Substitutions in a nanobody directed at a DUF4258 domain-containing protein

The target is a DUF4258 domain-containing protein from a Chloroflexota bacterium, possibly a single domain of it, with the sequence: MELDYSDHALFRMRRRLISAESVEAVVDAPGLRVPDRNDPTIERFFGRYSLDDDRVLRVAVNTTASPWRIVTVFFDHRMRGRL

The starting binder is a nanobody (VHH) of 126 residues: EVQLVESGGGLVQPGGSLRLSCAASGRTFDDYVMAWFRQAPGQEREFVAGIISVLDITLYADSVRGRFTNSRDNSKNTLYLQMNSLRAEDTAVYYCAALRLGGGRSVLVPGSYNYWGQGTLVTVSS

Predicted structure:
């Protein structure tokens, strides 16, 4: 899957040591997809960071862009262990 | 297992209000996305409103935003849909539904939901 990354998303990924592989895995097979409340072009993808890690990535994706654009990424502590 | 029972439907004139209730039994709401869907005759079931308690998120379809309010009462394990400024196009059977977290699903898609109520009819007509 080809994804476009915003500069903001790349900055967060570097600071939090989040790999592009993990982001792609969450976008490809999320545990939950939730539309953004304020921006209809954005959908939030939630998924486990890895099989051995119960932390959950929250990935904001512009699904109206081609390719889809990763807007931001971070760990959502409230979802830990729930997916 | 979760059992869901809707109530509060009825006949109302355009511009009127109704409050739907969904009584839930079984597990707590914290493990689920709780949502309202509706189905008009000859149409597919469509998302109306949802609550994701763990994320403190409430979602609305564009067609109902500003007119409907989705809420819950944890002490009664009950989900409410307050419907104001009703229009003829709001006529439908309204369903309460629950989606278990971790199912790999979109909250907007009916097929994602594990448990459904029997539905309550809302008719908006002069």
């Amino acid at each position: 899957m080809e994804l476009d990354y915003s500069d903001h998303a790349l900055f967060r990924m570097r600071r939090r040591l989040i790999s592009a592989e993990s982001v792609e895995a969450v976008v490809d097979a999320p545990g939950l997809r939730v539309p953004d409340r304020n921006d209809p072009t954005i959908e939030r993808f939630f998924g486990r960071y890895s099989l051995d890690d119960d932390r959950v990535l929250r990935v904001a994706v512009n699904t109206t862009a081609s390719p889809w654009r990763i807007v931001t990424v971070f760990f959502d502590h409230r979802m830990r262990g729930r997916l | 297992e979760v059992q869901l029972v809707e109530s509060g439907g009825g006949l109302v004139q355009p511009g009127g209000s109704l409050r739907l209730s969904c009584a839930a039994s079984g597990r707590t709401f914290d493990d689920y996305v709780m949502a309202w869907f509706r189905q008009a005759p000859g149409q597919e079931r469509e998302f109306v409103a949802g609550i994701i308690s763990v994320l403190d998120i409430t979602l609305y379809a564009d067609s109902v935003r500003g007119r409907f309010t989705n809420s819950r009462d944890n002490s009664k394990n009950t989900l409410y849909l307050q419907m104001n400024s009703l229009r003829a196009e709001d006529t439908a059977v309204y369903y309460c539904a629950a989606l278990r977290l971790g199912g790999g699903r979109s909250v907007l898609v009916p097929g994602s939901y594990n448990y459904w109520g029997q539905g309550t009819l809302v008719t908006v007509s002069s």

Residues are numbered sequentially along each chain, not by an antibody scheme. Nothing here rests on measurement: every structure and every effect on binding is predicted.

The site spans target strands carrying Gly31 to Pro35 and Phe46, a helix carrying Arg78 and Met79, and the loop residue Arg82. In the starting model, the binder's CDR3 forms backbone hydrogen bonds with target Gly31 and Arg33, and lays side chains against Leu32, Val34, Pro35 and Arg82. CDR2 covers target Val34, Pro35, Phe46, Arg78, Met79 and Arg82, while binder Asp31 in CDR1 forms a salt bridge with target Arg82. Each mutant is made from the running best, initially the starting design, and compared with it. All substitutions are in the binder.

Mutant 1. With L108R installed, the nanobody is predicted to be an inferior binder. Leu108 in CDR3 rests against target Pro35, whereas the arginine mutant cannot be placed on the target with confidence. A proline ring offers a small nonpolar surface, which plausibly suits leucine better than a long, charged side chain. Leu108 stays.

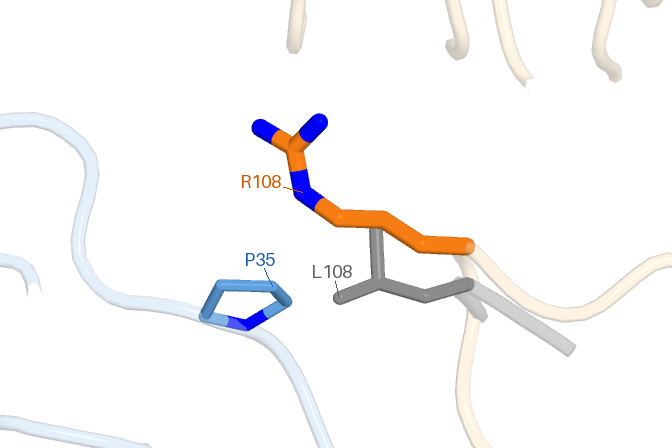
L108R beside target Pro35, with the old side chain in gray, the new one in orange and target residues in blue. The close-ups each come from a single predicted structure, whose polar contacts are dashed; the text goes by what most predictions agree on, which may be fewer bonds.

Mutant 2. Bearing the D56Q substitution, the binder is expected to bind with about the same strength. Asp56 in CDR2 only grazes target Arg78, and glutamine finds no lasting contact. The negative charge seems to contribute little despite the nearby arginine, and the running best is unchanged.

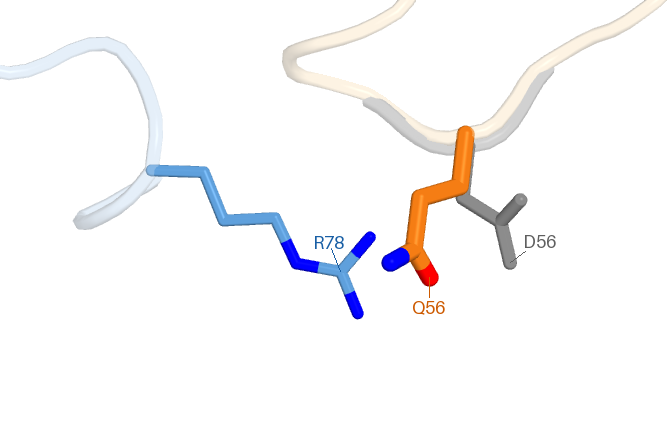
D56Q with target Arg78.

Mutant 3. Against the target, the G103N form is computed to perform on a par with the running best. Glycine and asparagine alike merely brush target Gly31, so this CDR3 position appears to accept a small polar side chain without profiting from it. The substitution is not kept.

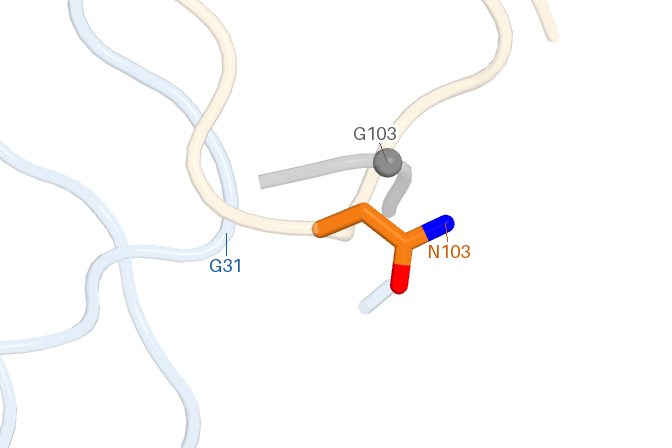
G103N with target Gly31.

Mutant 4. L101I leaves predicted affinity essentially as it is. Leu101 in CDR3 lies against target Arg82, while isoleucine makes only glancing contact with Leu32, Met79, Arg82 and Leu83. Rearranging the same aliphatic bulk apparently trades one firm contact for a diffuse set of light ones, and the running best stands.

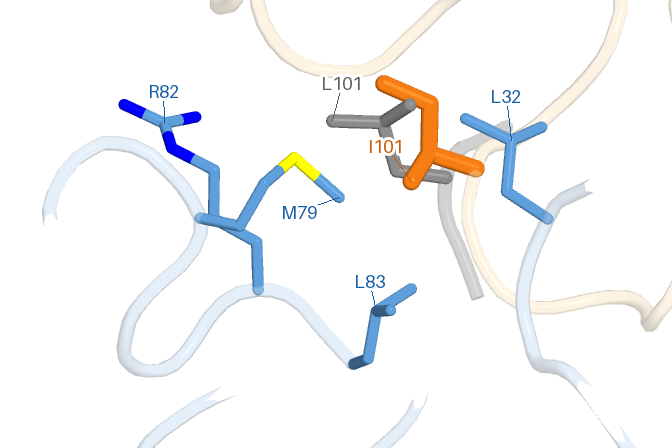
L101I among target Leu32, Met79, Arg82 and Leu83.

Mutant 5. The L108Y substitution reduces predicted affinity for the target. In place of the leucine contact with target Pro35, there is again no reliable model of the complex. Tyrosine is uncharged, so charge alone cannot account for both results at this position; a preference for a compact aliphatic side chain would fit both. Leucine is retained.

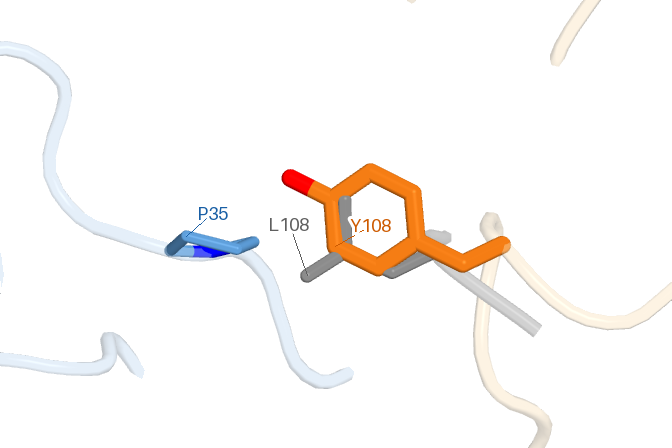
L108Y beside target Pro35.

Mutant 6. With D30N installed, the nanobody is modelled as a roughly equivalent binder. Asp30 in CDR1 hydrogen-bonds to target Arg82 through its backbone, and asparagine does the same. A main-chain bond does not require a charged side chain, which probably explains the indifference. Asp30 remains.

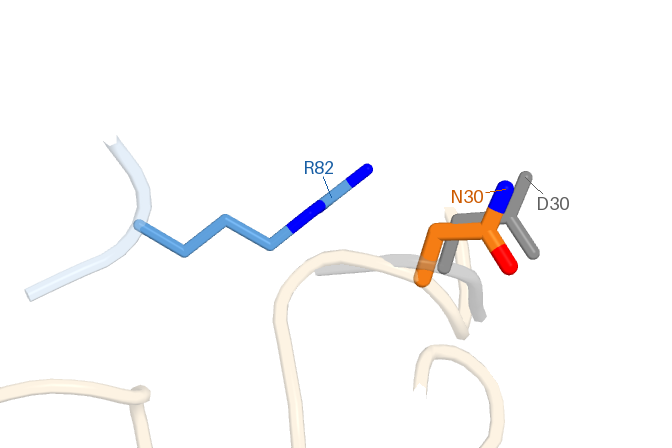
D30N with target Arg82.

Mutant 7. Bearing G104Y, the binder holds the target with little change in predicted strength. Gly104 in CDR3 makes a main-chain hydrogen bond with target Gly31, whereas tyrosine instead settles against target Ala29. The new nonpolar contact may simply offset the lost bond, and the substitution is not adopted.

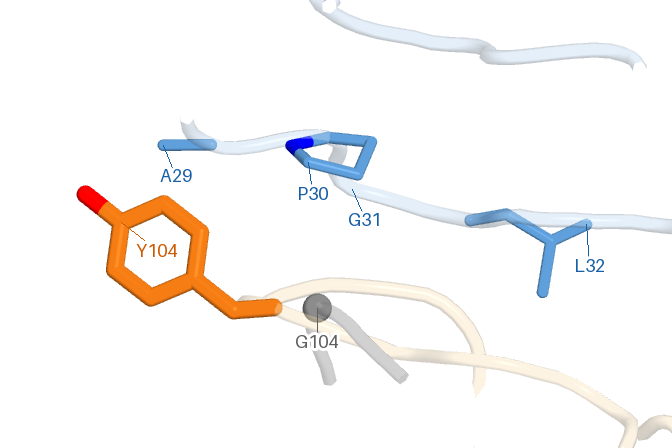
G104Y alongside target Ala29, Pro30, Gly31 and Leu32.

Mutant 8. Against the target, the L101F form is predicted to perform better than the running best. Where leucine lies against target Arg82 alone, phenylalanine nestles against Leu32, Met79, Arg82 and Leu83. Binder Gly104 also gains a main-chain hydrogen bond with target Pro30. The broad aromatic ring seems to fill a largely hydrophobic patch that isoleucine only skims, and such rings also pair well with arginine. This mutant becomes the running best.

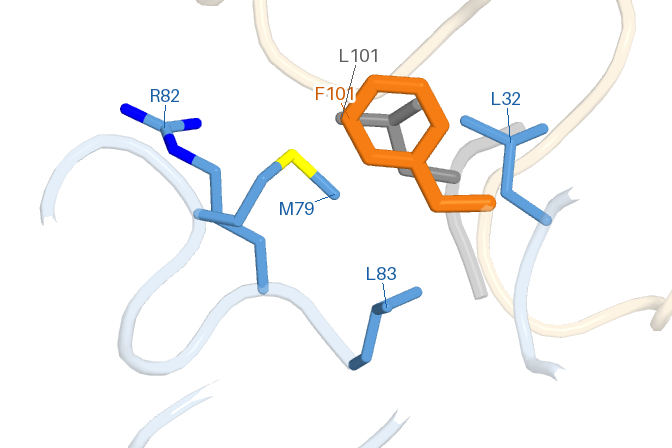
L101F among target Leu32, Met79, Arg82 and Leu83.

Mutant 9. I52R greatly weakens predicted affinity for the target. Ile52 in CDR2 sits against target Val34, and with arginine no trustworthy binding arrangement emerges. A likely reason is that a long, charged side chain is forced onto a nonpolar surface, at a site already rich in arginine. Ile52 is kept.

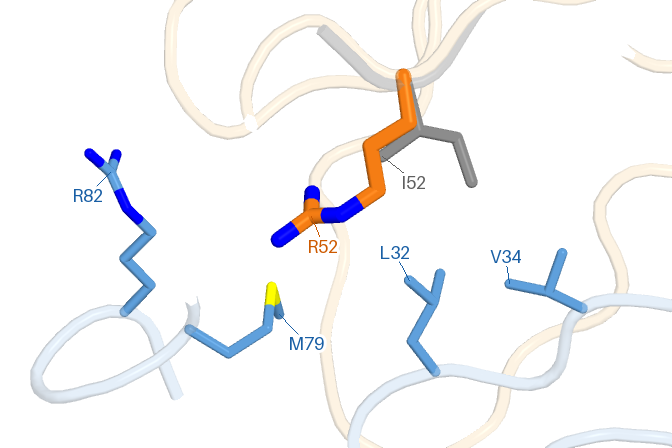
I52R, laid onto the earlier design's pose, with target Leu32, Val34, Met79 and Arg82.

Mutant 10. The I57D substitution greatly enhances predicted affinity. Ile57 in CDR2 makes only marginal contact with target Arg37 and Arg44, while aspartate forms salt bridges with them. The bond between binder Gly104 and target Pro30 disappears. A small polar side chain plausibly suits this charged, water-loving patch better than isoleucine, although the comparison does not separate the value of the charge from that of removing a hydrophobic group. The running best is now L101F+I57D.

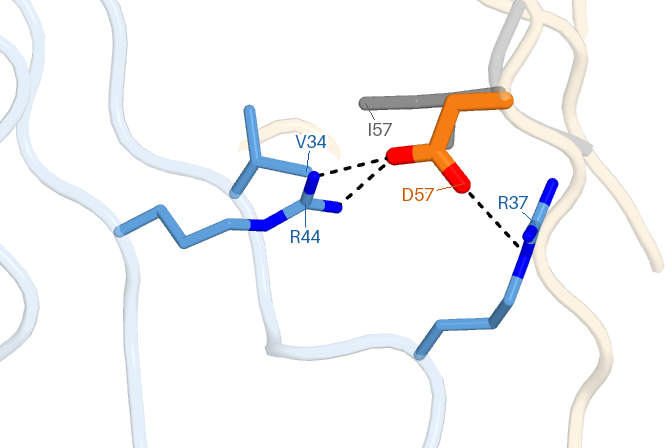
I57D with target Val34, Arg37 and Arg44.

Mutant 11. With L55P installed, the nanobody is expected to be a far inferior binder. Leu55 in CDR2 fits against target Phe46, Arg78 and Met79, and its backbone hydrogen-bonds to Arg78; the proline mutant has no dependable placement. Proline shortens the hydrophobic reach, lacks an amide hydrogen and constrains the loop, and any of these could be responsible. Leu55 stays.

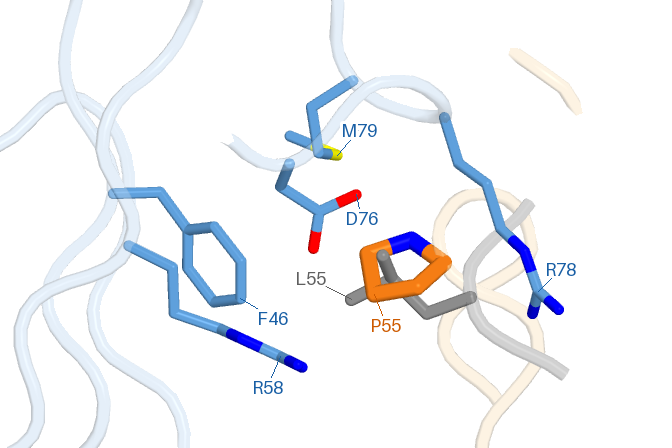
L55P with target Phe46, Arg58, Asp76, Arg78 and Met79.

Mutant 12. Bearing the R105G substitution, the binder is predicted to bind the target more strongly. In the running best, Arg105 of CDR3 has only slight contact with target Leu32 and Arg33, whereas glycine recovers the main-chain hydrogen bond with Arg33 seen in the starting design. Elsewhere, binder Val33 and Leu99 come to rest on target Leu32, and framework Arg65 hydrogen-bonds to the backbone of target Arg37, while a main-chain bond between binder Gly103 and target Gly31 is lost. Added flexibility, or removal of a positive charge near target Arg33, may let the loop seat more closely. The substitution is carried forward.

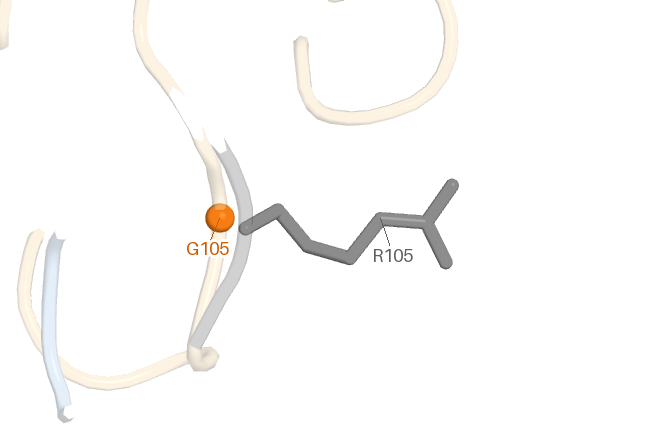
R105G, with no target residue close enough to be drawn.

Mutant 13. Against the target, the T28V form is computed to perform much like the running best. Neither threonine nor valine at this CDR1 position keeps any contact with the target, so exchanging a hydroxyl for a methyl has little to act on. Thr28 is left in place.

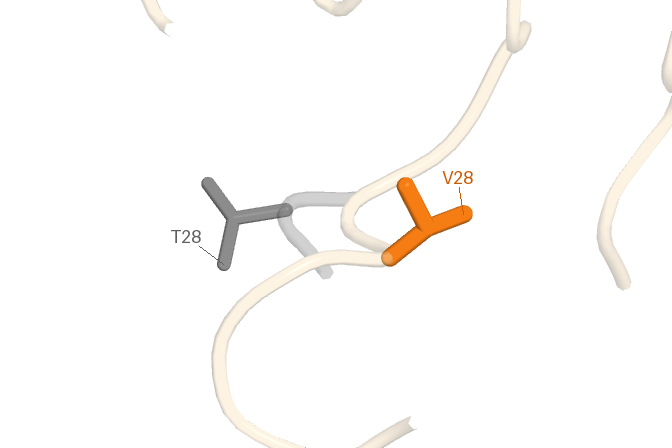
T28V, with no target residue near enough to appear.

Mutant 14. S106Y leaves the expected affinity about where it is. Ser106 in CDR3 scarcely reaches target Arg33, while tyrosine lies against Arg33, Pro35 and Glu43 and hydrogen-bonds to Glu43. Binder Leu99, however, loses its contact with target Leu32. That loss may cancel the gain, a reminder that added contacts need not improve a design. The running best is unchanged.

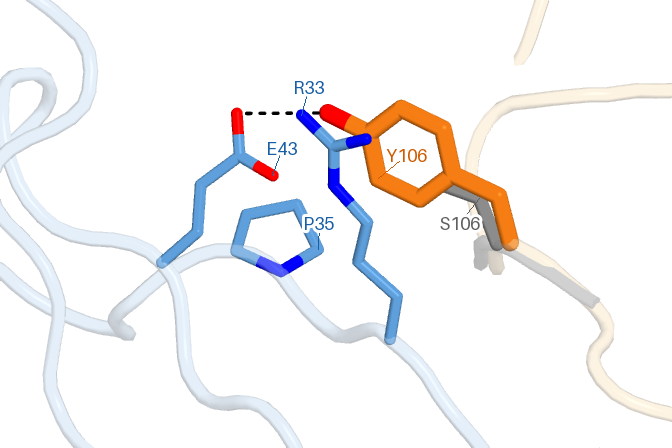
S106Y with target Arg33, Pro35 and Glu43.

Mutant 15. The S53A substitution is approximately neutral with respect to predicted affinity. Although it lies in CDR2 between residues that touch the target, position 53 makes no persistent contact as either serine or alanine. The hydroxyl seems dispensable, but its removal brings no advantage and is not adopted.

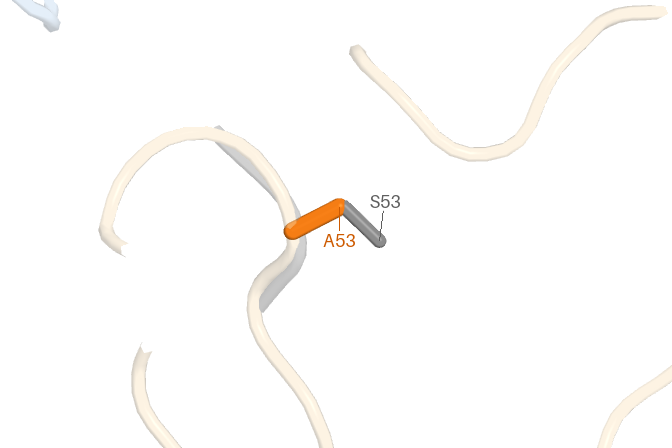
S53A, with no target residue within drawing range.

Mutant 16. With D57T installed, the nanobody is predicted to be a roughly equivalent binder. Asp57 lies against target Arg37 and forms salt bridges with Arg37 and Arg44, whereas threonine only grazes Arg44. The bond from binder Arg65 to the target Arg37 backbone is also lost. The contacts do not explain why this costs so little. The result suggests that, at least with Gly105 present, a small polar residue suffices, so the earlier gain from I57D cannot be assigned securely to salt bridges. Asp57 is retained.

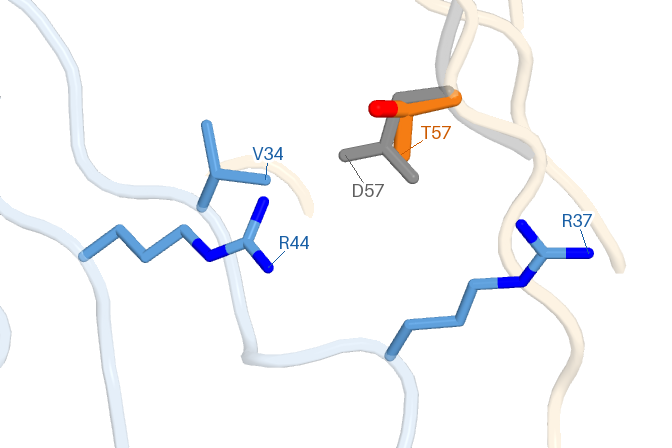
D57T with target Val34, Arg37 and Arg44.

The best design overall is L101F+I57D+R105G. It is predicted to bind far better than the starting design, although its modelled interface carries only moderate confidence.

Its sequence is: EVQLVESGGGLVQPGGSLRLSCAASGRTFDDYVMAWFRQAPGQEREFVAGIISVLDDTLYADSVRGRFTNSRDNSKNTLYLQMNSLRAEDTAVYYCAALRFGGGGSVLVPGSYNYWGQGTLVTVSS

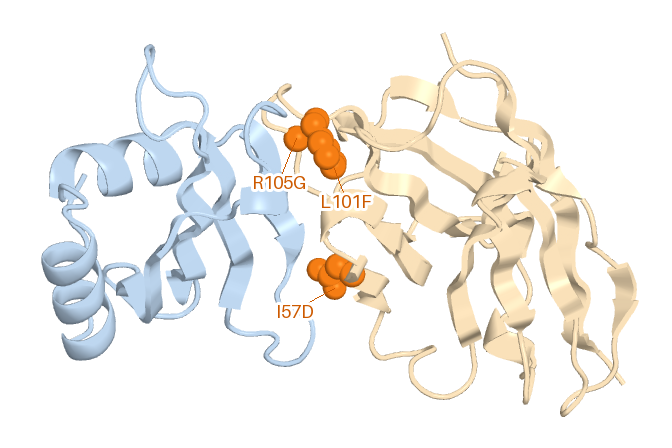
The whole final complex, with the target in pale blue, the binder in pale orange and the side chains that differ from the start as orange spheres.

The predictions favor a binder that covers the nonpolar parts of this site with well-fitted hydrophobic side chains. These are an aromatic ring at position 101 against target Leu32, Met79 and Arg82, isoleucine at 52 on Val34, leucine at 55 against Phe46, Arg78 and Met79, and leucine at 108 on Pro35. Facing target Arg37 and Arg44, position 57 does best with a small polar residue, aspartate having displaced isoleucine and threonine later serving about as well. Glycine is favored over arginine at 105, within a CDR3 whose backbone pairs with target Gly31 and Arg33. The salt bridge from binder Asp31 to target Arg82 is present in both the starting and final models, but its contribution is untested. The substitutions tried at 28, 30, 53, 56, 103, 104 and 106 make little predicted difference. Those to avoid are arginine or tyrosine at 108 and, above all, arginine at 52 and proline at 55.